Mutating a nanobody against ribosomal protein uL24

The target is uL24, a protein of the large ribosomal subunit of Methanosarcina barkeri. The site is a surface of strands and loops that mixes charged, polar and hydrophobic side chains.

Target sequence: MVSKQPRKQRKARYNAPLHVRQKFMGARLSEALSKEYGTRSAAVIAGDTVKVMRGDYKGTEGKVQAVSLQDGTISVDGVISTKVDGTEVPRPIYPSNVMITKLELKDERRASSIKK

Starting nanobody sequence: EVQLVESGGGLVQPGGSLRLSCAASGFSFQYYTMYWVRQAPGKGLEWVATITGDGGDKYYVDSVKGRFTISRDNAKKSLYLQMNSLRAEDTAVYYCARRYAGYPYSLHYPPDNAYRGQGTLVTVSS

Computed backbone of the complex, before any changes:
Amino acid sequence: MVSKQPRKQRKARYNAPLHVRQKFMGARLSEALSKEYGTRSAAVIAGDTVKVMRGDYKGTEGKVQAVSLQDGTISVDGVISTKVDGTEVPRPIYPSNVMITKLELKDERRASSIKK
Amino acid sequence: EVQLVESGGGLVQPGGSLRLSCAASGFSFQYYTMYWVRQAPGKGLEWVATITGDGGDKYYVDSVKGRFTISRDNAKKSLYLQMNSLRAEDTAVYYCARRYAGYPYSLHYPPDNAYRGQGTLVTVSS
């Protein structure tokens, strides 16, 4: 990430190798989780509970249903867009716009990798 | 319009089993956490079970753990509650519920602002 222009930064995210795109999945941890794990952020995975902190859905809390590493976005339970024809689709949310309030820890190694 | 229609209730003896169904329409079912709640005669609503939109996580009130199983079929837009080892205290009208978006999320209770169907009566009696 070397560009200071937002448009160039977004393009770099979409074109980056997979391991770099995983860095774009970082979201802030809640204050309680930050204290528990000794860090301020973690990569979001499906199963995490997040609260939307910005945008039209600010205040909505829900479980992350899907993660798109290609797009750098997540979908959240109950966060949908309705098209003009009435079709409902998941509203993609950038992880930088959410806060993790509960971690999915089915994989024991995740807790170890987050804790600092 | 959001519509939820419960079915499968009836009279059953203690120890018996019933399977409740909920048909959902008017929304993209797979994107919403769904709930079962119940109301015993003369009592308020009690949360029973929760299932996340993808079906991956399930939660139960302690009194039904090990006896009830919540499930969903997103292709059929249907929610289910398998109730085994039924007891007299399980007698209630059972409702399926969908959360309203934009309200605080709860895995253990629907918020006060939730859609519910008309309910299906389950009576557990000798």

All structures and outcomes here are model predictions, untested by experiment. Residues are numbered sequentially along each chain, not by an antibody scheme. Each variant mutates the parent, the best nanobody so far, and is compared with it.

Q: The starting nanobody has no reliably modelled position on the target, so its contacts are unknown. What does Tyr105→Thr in CDR3 do?

A: It is predicted to be beneficial and becomes the parent. The nanobody now settles into place, although Thr105 only grazes target Gly59 and Glu61. Removing the bulky ring may let the loop approach.

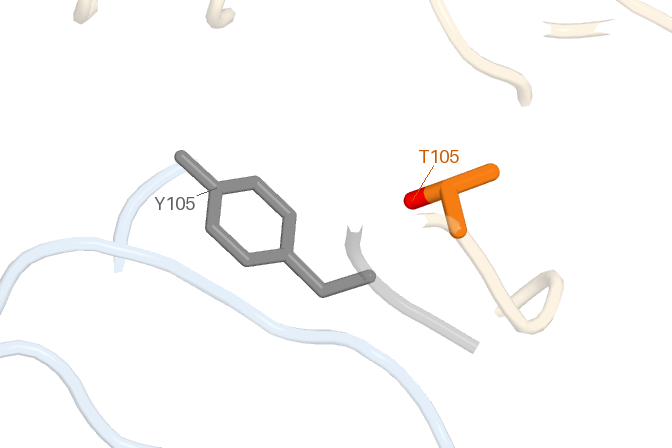
Tyr105→Thr, with the old binder laid onto the new pose: the old side chain is gray, the new one orange, and target residues, when close enough to draw, are blue. Only one of the repeated predictions is pictured each time, with dashes for its possible hydrogen bonds; a bond that most other predictions lack is treated as absent in the text.

Q: In CDR1, Tyr31 rests against target Ile80, Val89 and Pro90, and shares a backbone hydrogen bond with Gly78. How does Tyr31→Leu fare?

A: The mutation is predicted to be advantageous and is kept. Leu31 lacks the backbone bond here but retains the packing and adds target Glu88. Leucine probably fits this largely hydrophobic patch better.

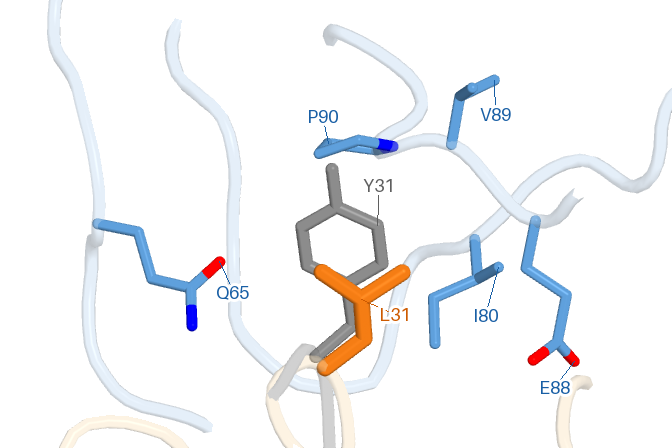
Tyr31→Leu beside target Ile80, Glu88, Val89 and Pro90.

Q: Gly56 in CDR2 just brushes target Lys63. What follows from Gly56→Tyr?

A: The change is predicted to be neutral, so the parent stays. Contacts shift elsewhere, but the ring engages target Lys63 no more than glycine does.

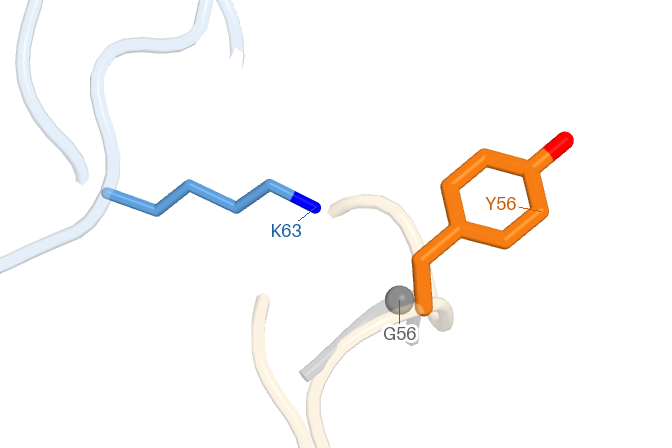
Gly56→Tyr beside target Lys63.

Q: Leu107 in CDR3 lies against target Glu61 and hydrogen-bonds to it through its backbone. What about Leu107→Asn?

A: It is predicted to be damaging and is dropped. Asn107 still touches target Glu61 but loses the bond, and binder Leu31 loses some packing, suggesting a shift in how the nanobody sits.

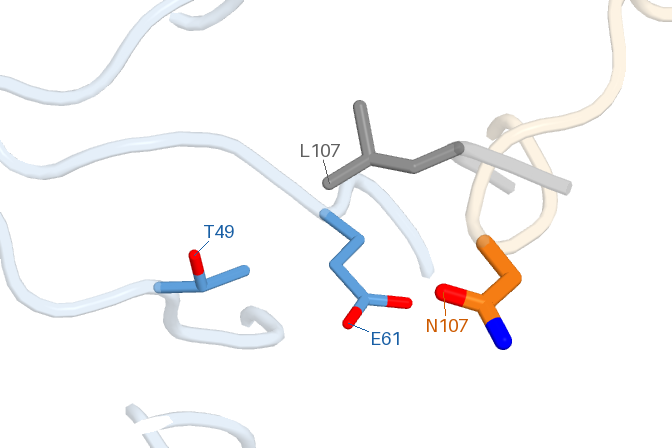
Leu107→Asn beside target Thr49 and Glu61.

Q: Pro104 in CDR3 sits against target Gly59. How does Pro104→His compare?

A: It is predicted to be deleterious, with some doubt, and is not kept. His104 adds packing and a hydrogen bond to the backbone of target Lys58, but binder Asp57 nears the like-charged target Glu104. Losing proline's rigidity may outweigh the gains.

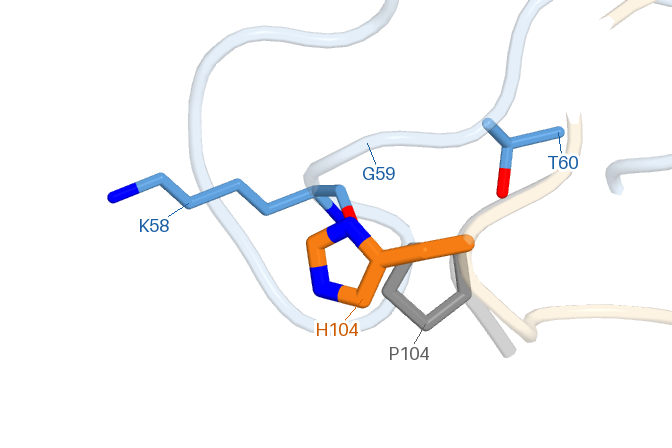
Pro104→His beside target Lys58, Gly59 and Thr60.

Q: Gly56 hardly reaches target Lys63, while the backbone of Tyr103 in CDR3 hydrogen-bonds to target Thr60. What comes of Gly56→Glu + Tyr103→Thr?

A: The pair is predicted to be beneficial, and both carry forward. Glu56 forms salt bridges with target Lys63 and Lys106, and Thr103 keeps the backbone bond. Charge pairing is a plausible reason, though this variant cannot separate the mutations.

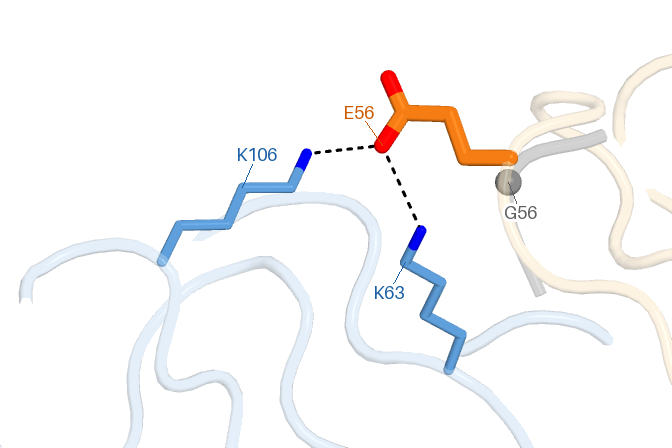
Gly56→Glu beside target Lys63 and Lys106.

Q: Leu31 now has the backbone bond to target Gly78 and contacts Ile80, Glu88, Val89 and Pro90. What does the reversal Leu31→Tyr do?

A: It is predicted to be damaging, so leucine stays. Tyr31 misses target Glu88 and Val89, and CDR3 loses bonds to target Thr60, Asp77 and Gly78. The hydroxyl-bearing ring may fit awkwardly.

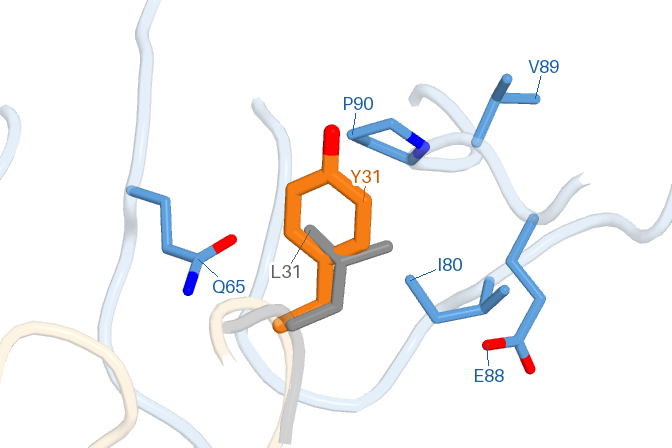
Leu31→Tyr beside target Ile80, Glu88, Val89 and Pro90.

Q: Leu31 covers that same patch, and Ala101 in CDR3 also touches target Ile80. How does Leu31→Ile + Ala101→Val fare?

A: This variant is predicted to be deleterious and is discarded. Ile31 loses target Val89 and Pro90, Val101 moves to target Tyr57, and salt bridges to target Lys63 and Asp77 break. Branching near the backbone could be awkward at either position.

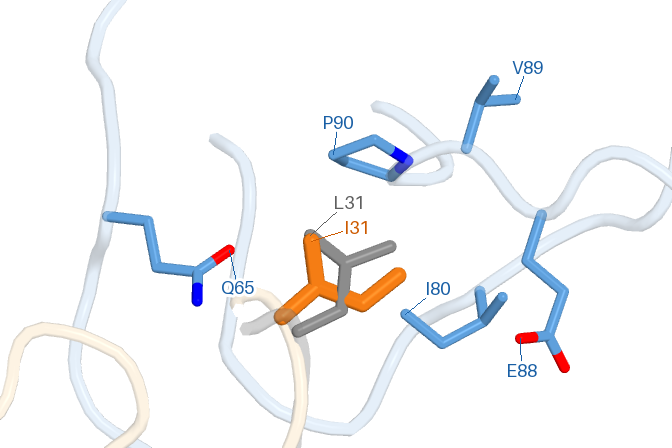
Leu31→Ile beside target Ile80, Glu88, Val89 and Pro90.

Q: With Leu31 on its patch and the Thr103 backbone bonded to target Thr60, what does Leu31→Phe + Thr103→Ser do?

A: The pair is predicted to be tolerated, without displacing the parent. Phe31 reproduces leucine's contacts, while Ser103 only skims target Gly59 and Thr60. The lost bond to Thr60 appears dispensable.

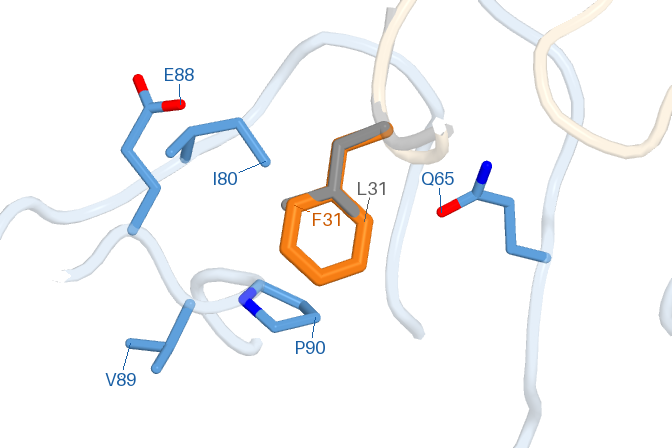
Leu31→Phe beside target Ile80, Glu88, Val89 and Pro90.

Q: Arg99 in CDR3 forms a salt bridge with target Asp77 and bonds to the Glu61 backbone, while binder Thr103 bonds to target Thr60. What about Arg99→Asn + Thr103→Tyr?

A: Together they are predicted to be advantageous, giving a new parent. Asn99 makes no lasting contact and Tyr103 scarcely meets target Thr60. Binder Tyr32 gains packing against target Gly78, but other hydrogen bonds disappear, so the contacts do not explain the result.

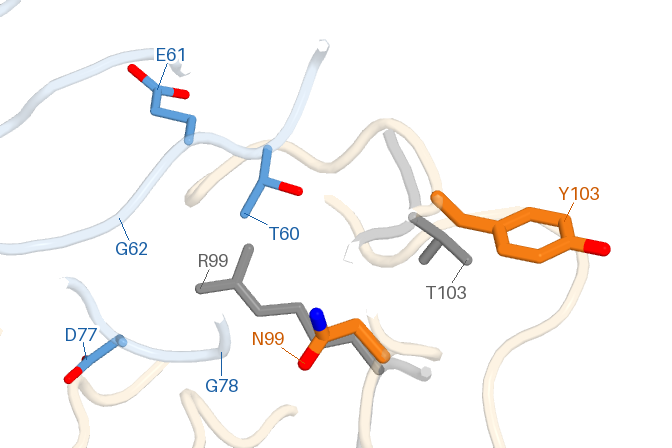
Arg99→Asn + Thr103→Tyr beside target Thr60, Glu61, Asp77 and Gly78.

Q: Leu31 still contacts target Ile80, Glu88, Val89 and Pro90. What does Leu31→Phe do alone?

A: It is predicted to be neutral, and the parent stands. Phe31 keeps target Ile80, Pro90 and the Gly78 backbone bond. Tyrosine keeps these too, which suggests that its penalty comes from the hydroxyl more than the ring.

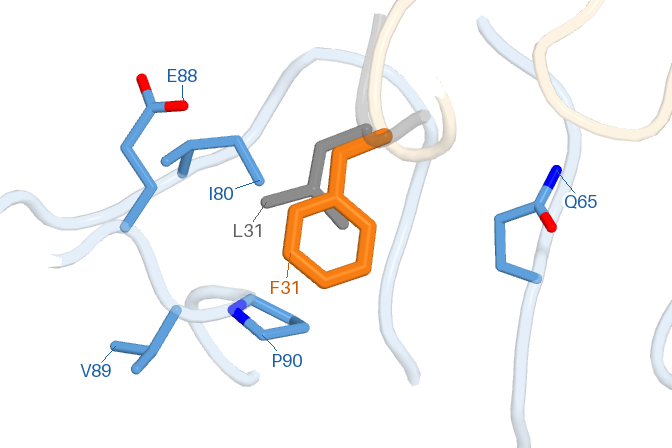
Leu31→Phe beside target Gln65, Ile80, Glu88, Val89 and Pro90.

Q: Thr105 now hydrogen-bonds to the backbone of target Glu61, and Leu31 occupies its usual patch. How does Leu31→Ile + Thr105→Asn compare?

A: It is predicted to be severely damaging and is dropped. No dependable arrangement of the complex remains. Two anchoring points may be disturbed at once, but neither mutation can be blamed alone.

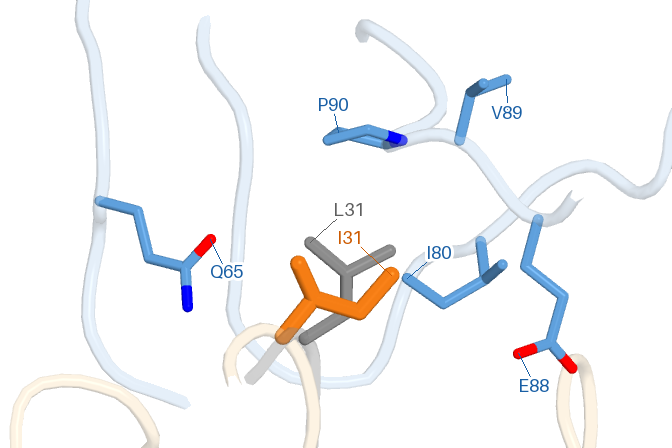
Leu31→Ile beside target Gln65, Ile80, Glu88, Val89 and Pro90.

Q: Asp54 in CDR2 packs and forms a salt bridge with target Lys63, while Ala101 lightly touches target Tyr57 and Ile80. What follows from Asp54→Glu + Ala101→Trp?

A: The combination is predicted to be strongly deleterious and is discarded. The nanobody can no longer be placed with confidence. Tryptophan may be too bulky, or the longer acid may misalign the salt bridge.

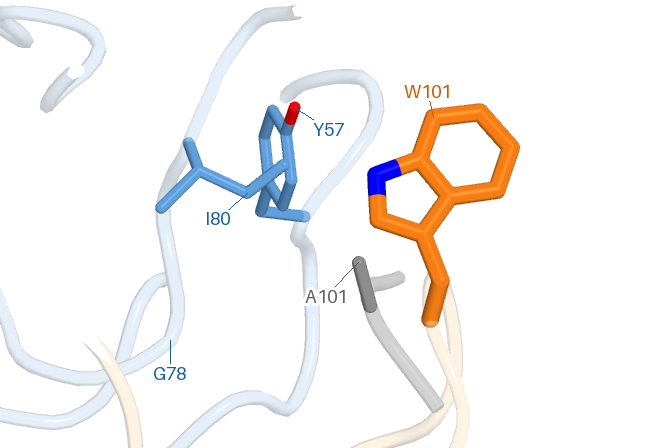
Ala101→Trp beside target Tyr57, Gly78 and Ile80.

Q: Ser28 in CDR1 lies against target Glu88 and bonds to it through its backbone. What does Ser28→Asn do?

A: It is predicted to be damaging, though not with certainty, and serine stays. Asn28 trades packing for a hydrogen bond to the target Glu88 backbone. Binder Glu56 loses both salt bridges, which may be the greater cost.

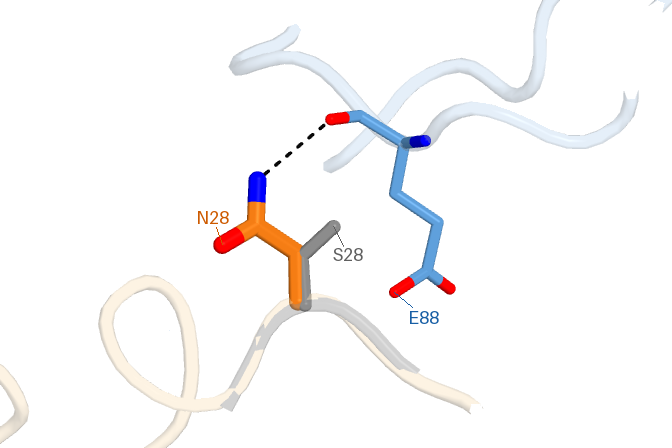
Ser28→Asn beside target Glu88.

Q: Ser106 in CDR3 makes only glancing contact with target Glu61. How does Ser106→Arg fare?

A: It is tentatively predicted to be deleterious and is not kept. Despite its opposite charge, Arg106 forms no salt bridge with target Glu61. The contacts offer no clear reason for a decline.

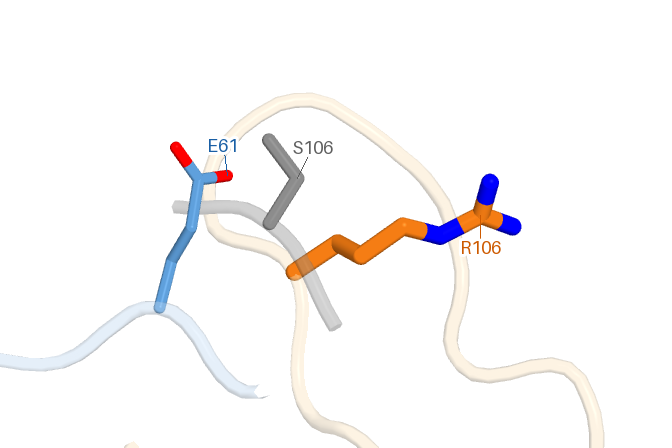
Ser106→Arg beside target Glu61.

Q: Pro104 still rests on target Gly59. What about Pro104→Ser?

A: The mutation is predicted to be damaging, so proline remains. Ser104 only grazes target Lys58, Gly59 and Thr60, and binder Leu31 loses target Glu88 and Val89. As with histidine, the loop may miss proline's stiffness.

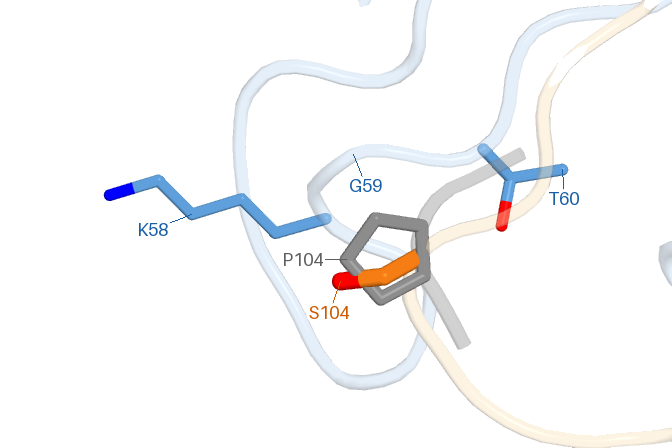
Pro104→Ser beside target Lys58, Gly59 and Thr60.

Q: Glu56 pairs with target Lys63 and Lys106. What does the reversal Glu56→Gly do?

A: It is predicted to be deleterious, and glutamate stays. Both salt bridges vanish, and binder Leu31 loses some packing. This single mutation supports the inference that the negative charge is useful.

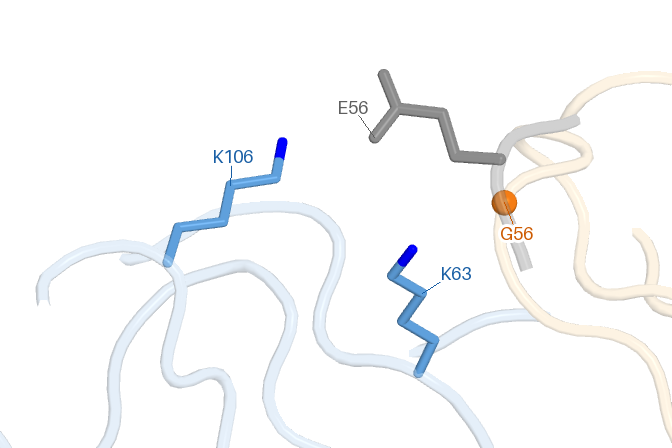
Glu56→Gly beside target Lys63 and Lys106.

Q: Leu31 sits on the hydrophobic patch, and Thr52 in CDR2 leans on target Lys63. What comes of Leu31→Lys + Thr52→Asp?

A: The pair is predicted to be severely damaging and is dropped. No reliable complex emerges. Burying lysine's charge may be costly, as may crowding another acid into CDR2, but the two effects cannot be separated.

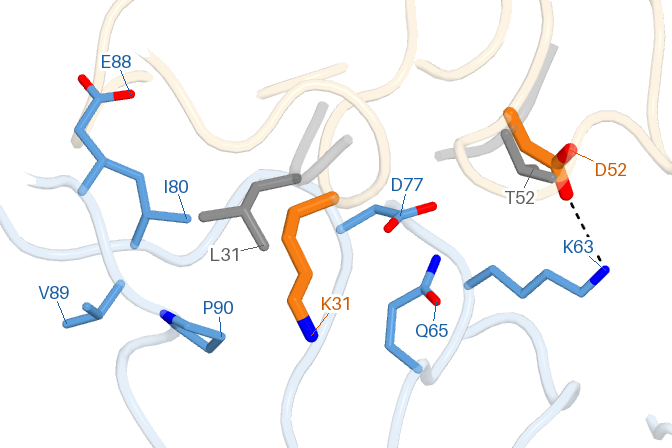
Leu31→Lys + Thr52→Asp beside target Lys63, Asp77, Ile80, Val89 and Pro90.

The best design overall carries Tyr31→Leu + Gly56→Glu + Arg99→Asn + Tyr105→Thr. This set is predicted to be highly advantageous over the start, with moderate confidence in the modelled interface.

Final nanobody sequence: EVQLVESGGGLVQPGGSLRLSCAASGFSFQLYTMYWVRQAPGKGLEWVATITGDGEDKYYVDSVKGRFTISRDNAKKSLYLQMNSLRAEDTAVYYCARNYAGYPTSLHYPPDNAYRGQGTLVTVSS

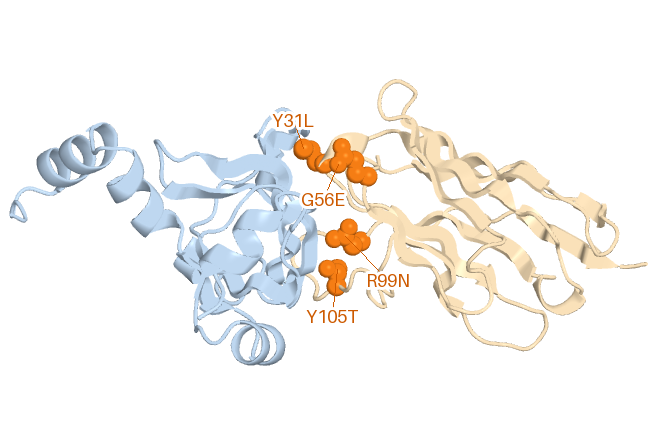
The final complex, with the target pale blue, the binder pale orange and the side chains that differ from the start as orange spheres.

The predictions favor a binder that engages this target with all three CDRs. In CDR1, position 31 suits leucine or phenylalanine against the patch around target Ile80 and Pro90, supported by binder Ser28 and Tyr32 at target Glu88 and binder Thr33 at target Asp77. In CDR2, the acids Asp54, Glu56 and Asp57 pair with target Lys63, and Glu56 also reaches target Lys106. In CDR3, the favored residues are a rigid Pro104 against target Gly59, with a small, polar Thr105 and the Leu107 backbone hydrogen-bonding to target Glu61.

The predictions argue against tyrosine at binder position 31 or 105, asparagine at 107, removing the acid at 56 and replacing Pro104, and less firmly against Asn28 and Arg106. Ile31, Lys31, Asp52, Glu54, Val101, Trp101 and Asn105 also call for caution, although each appears only alongside a second mutation.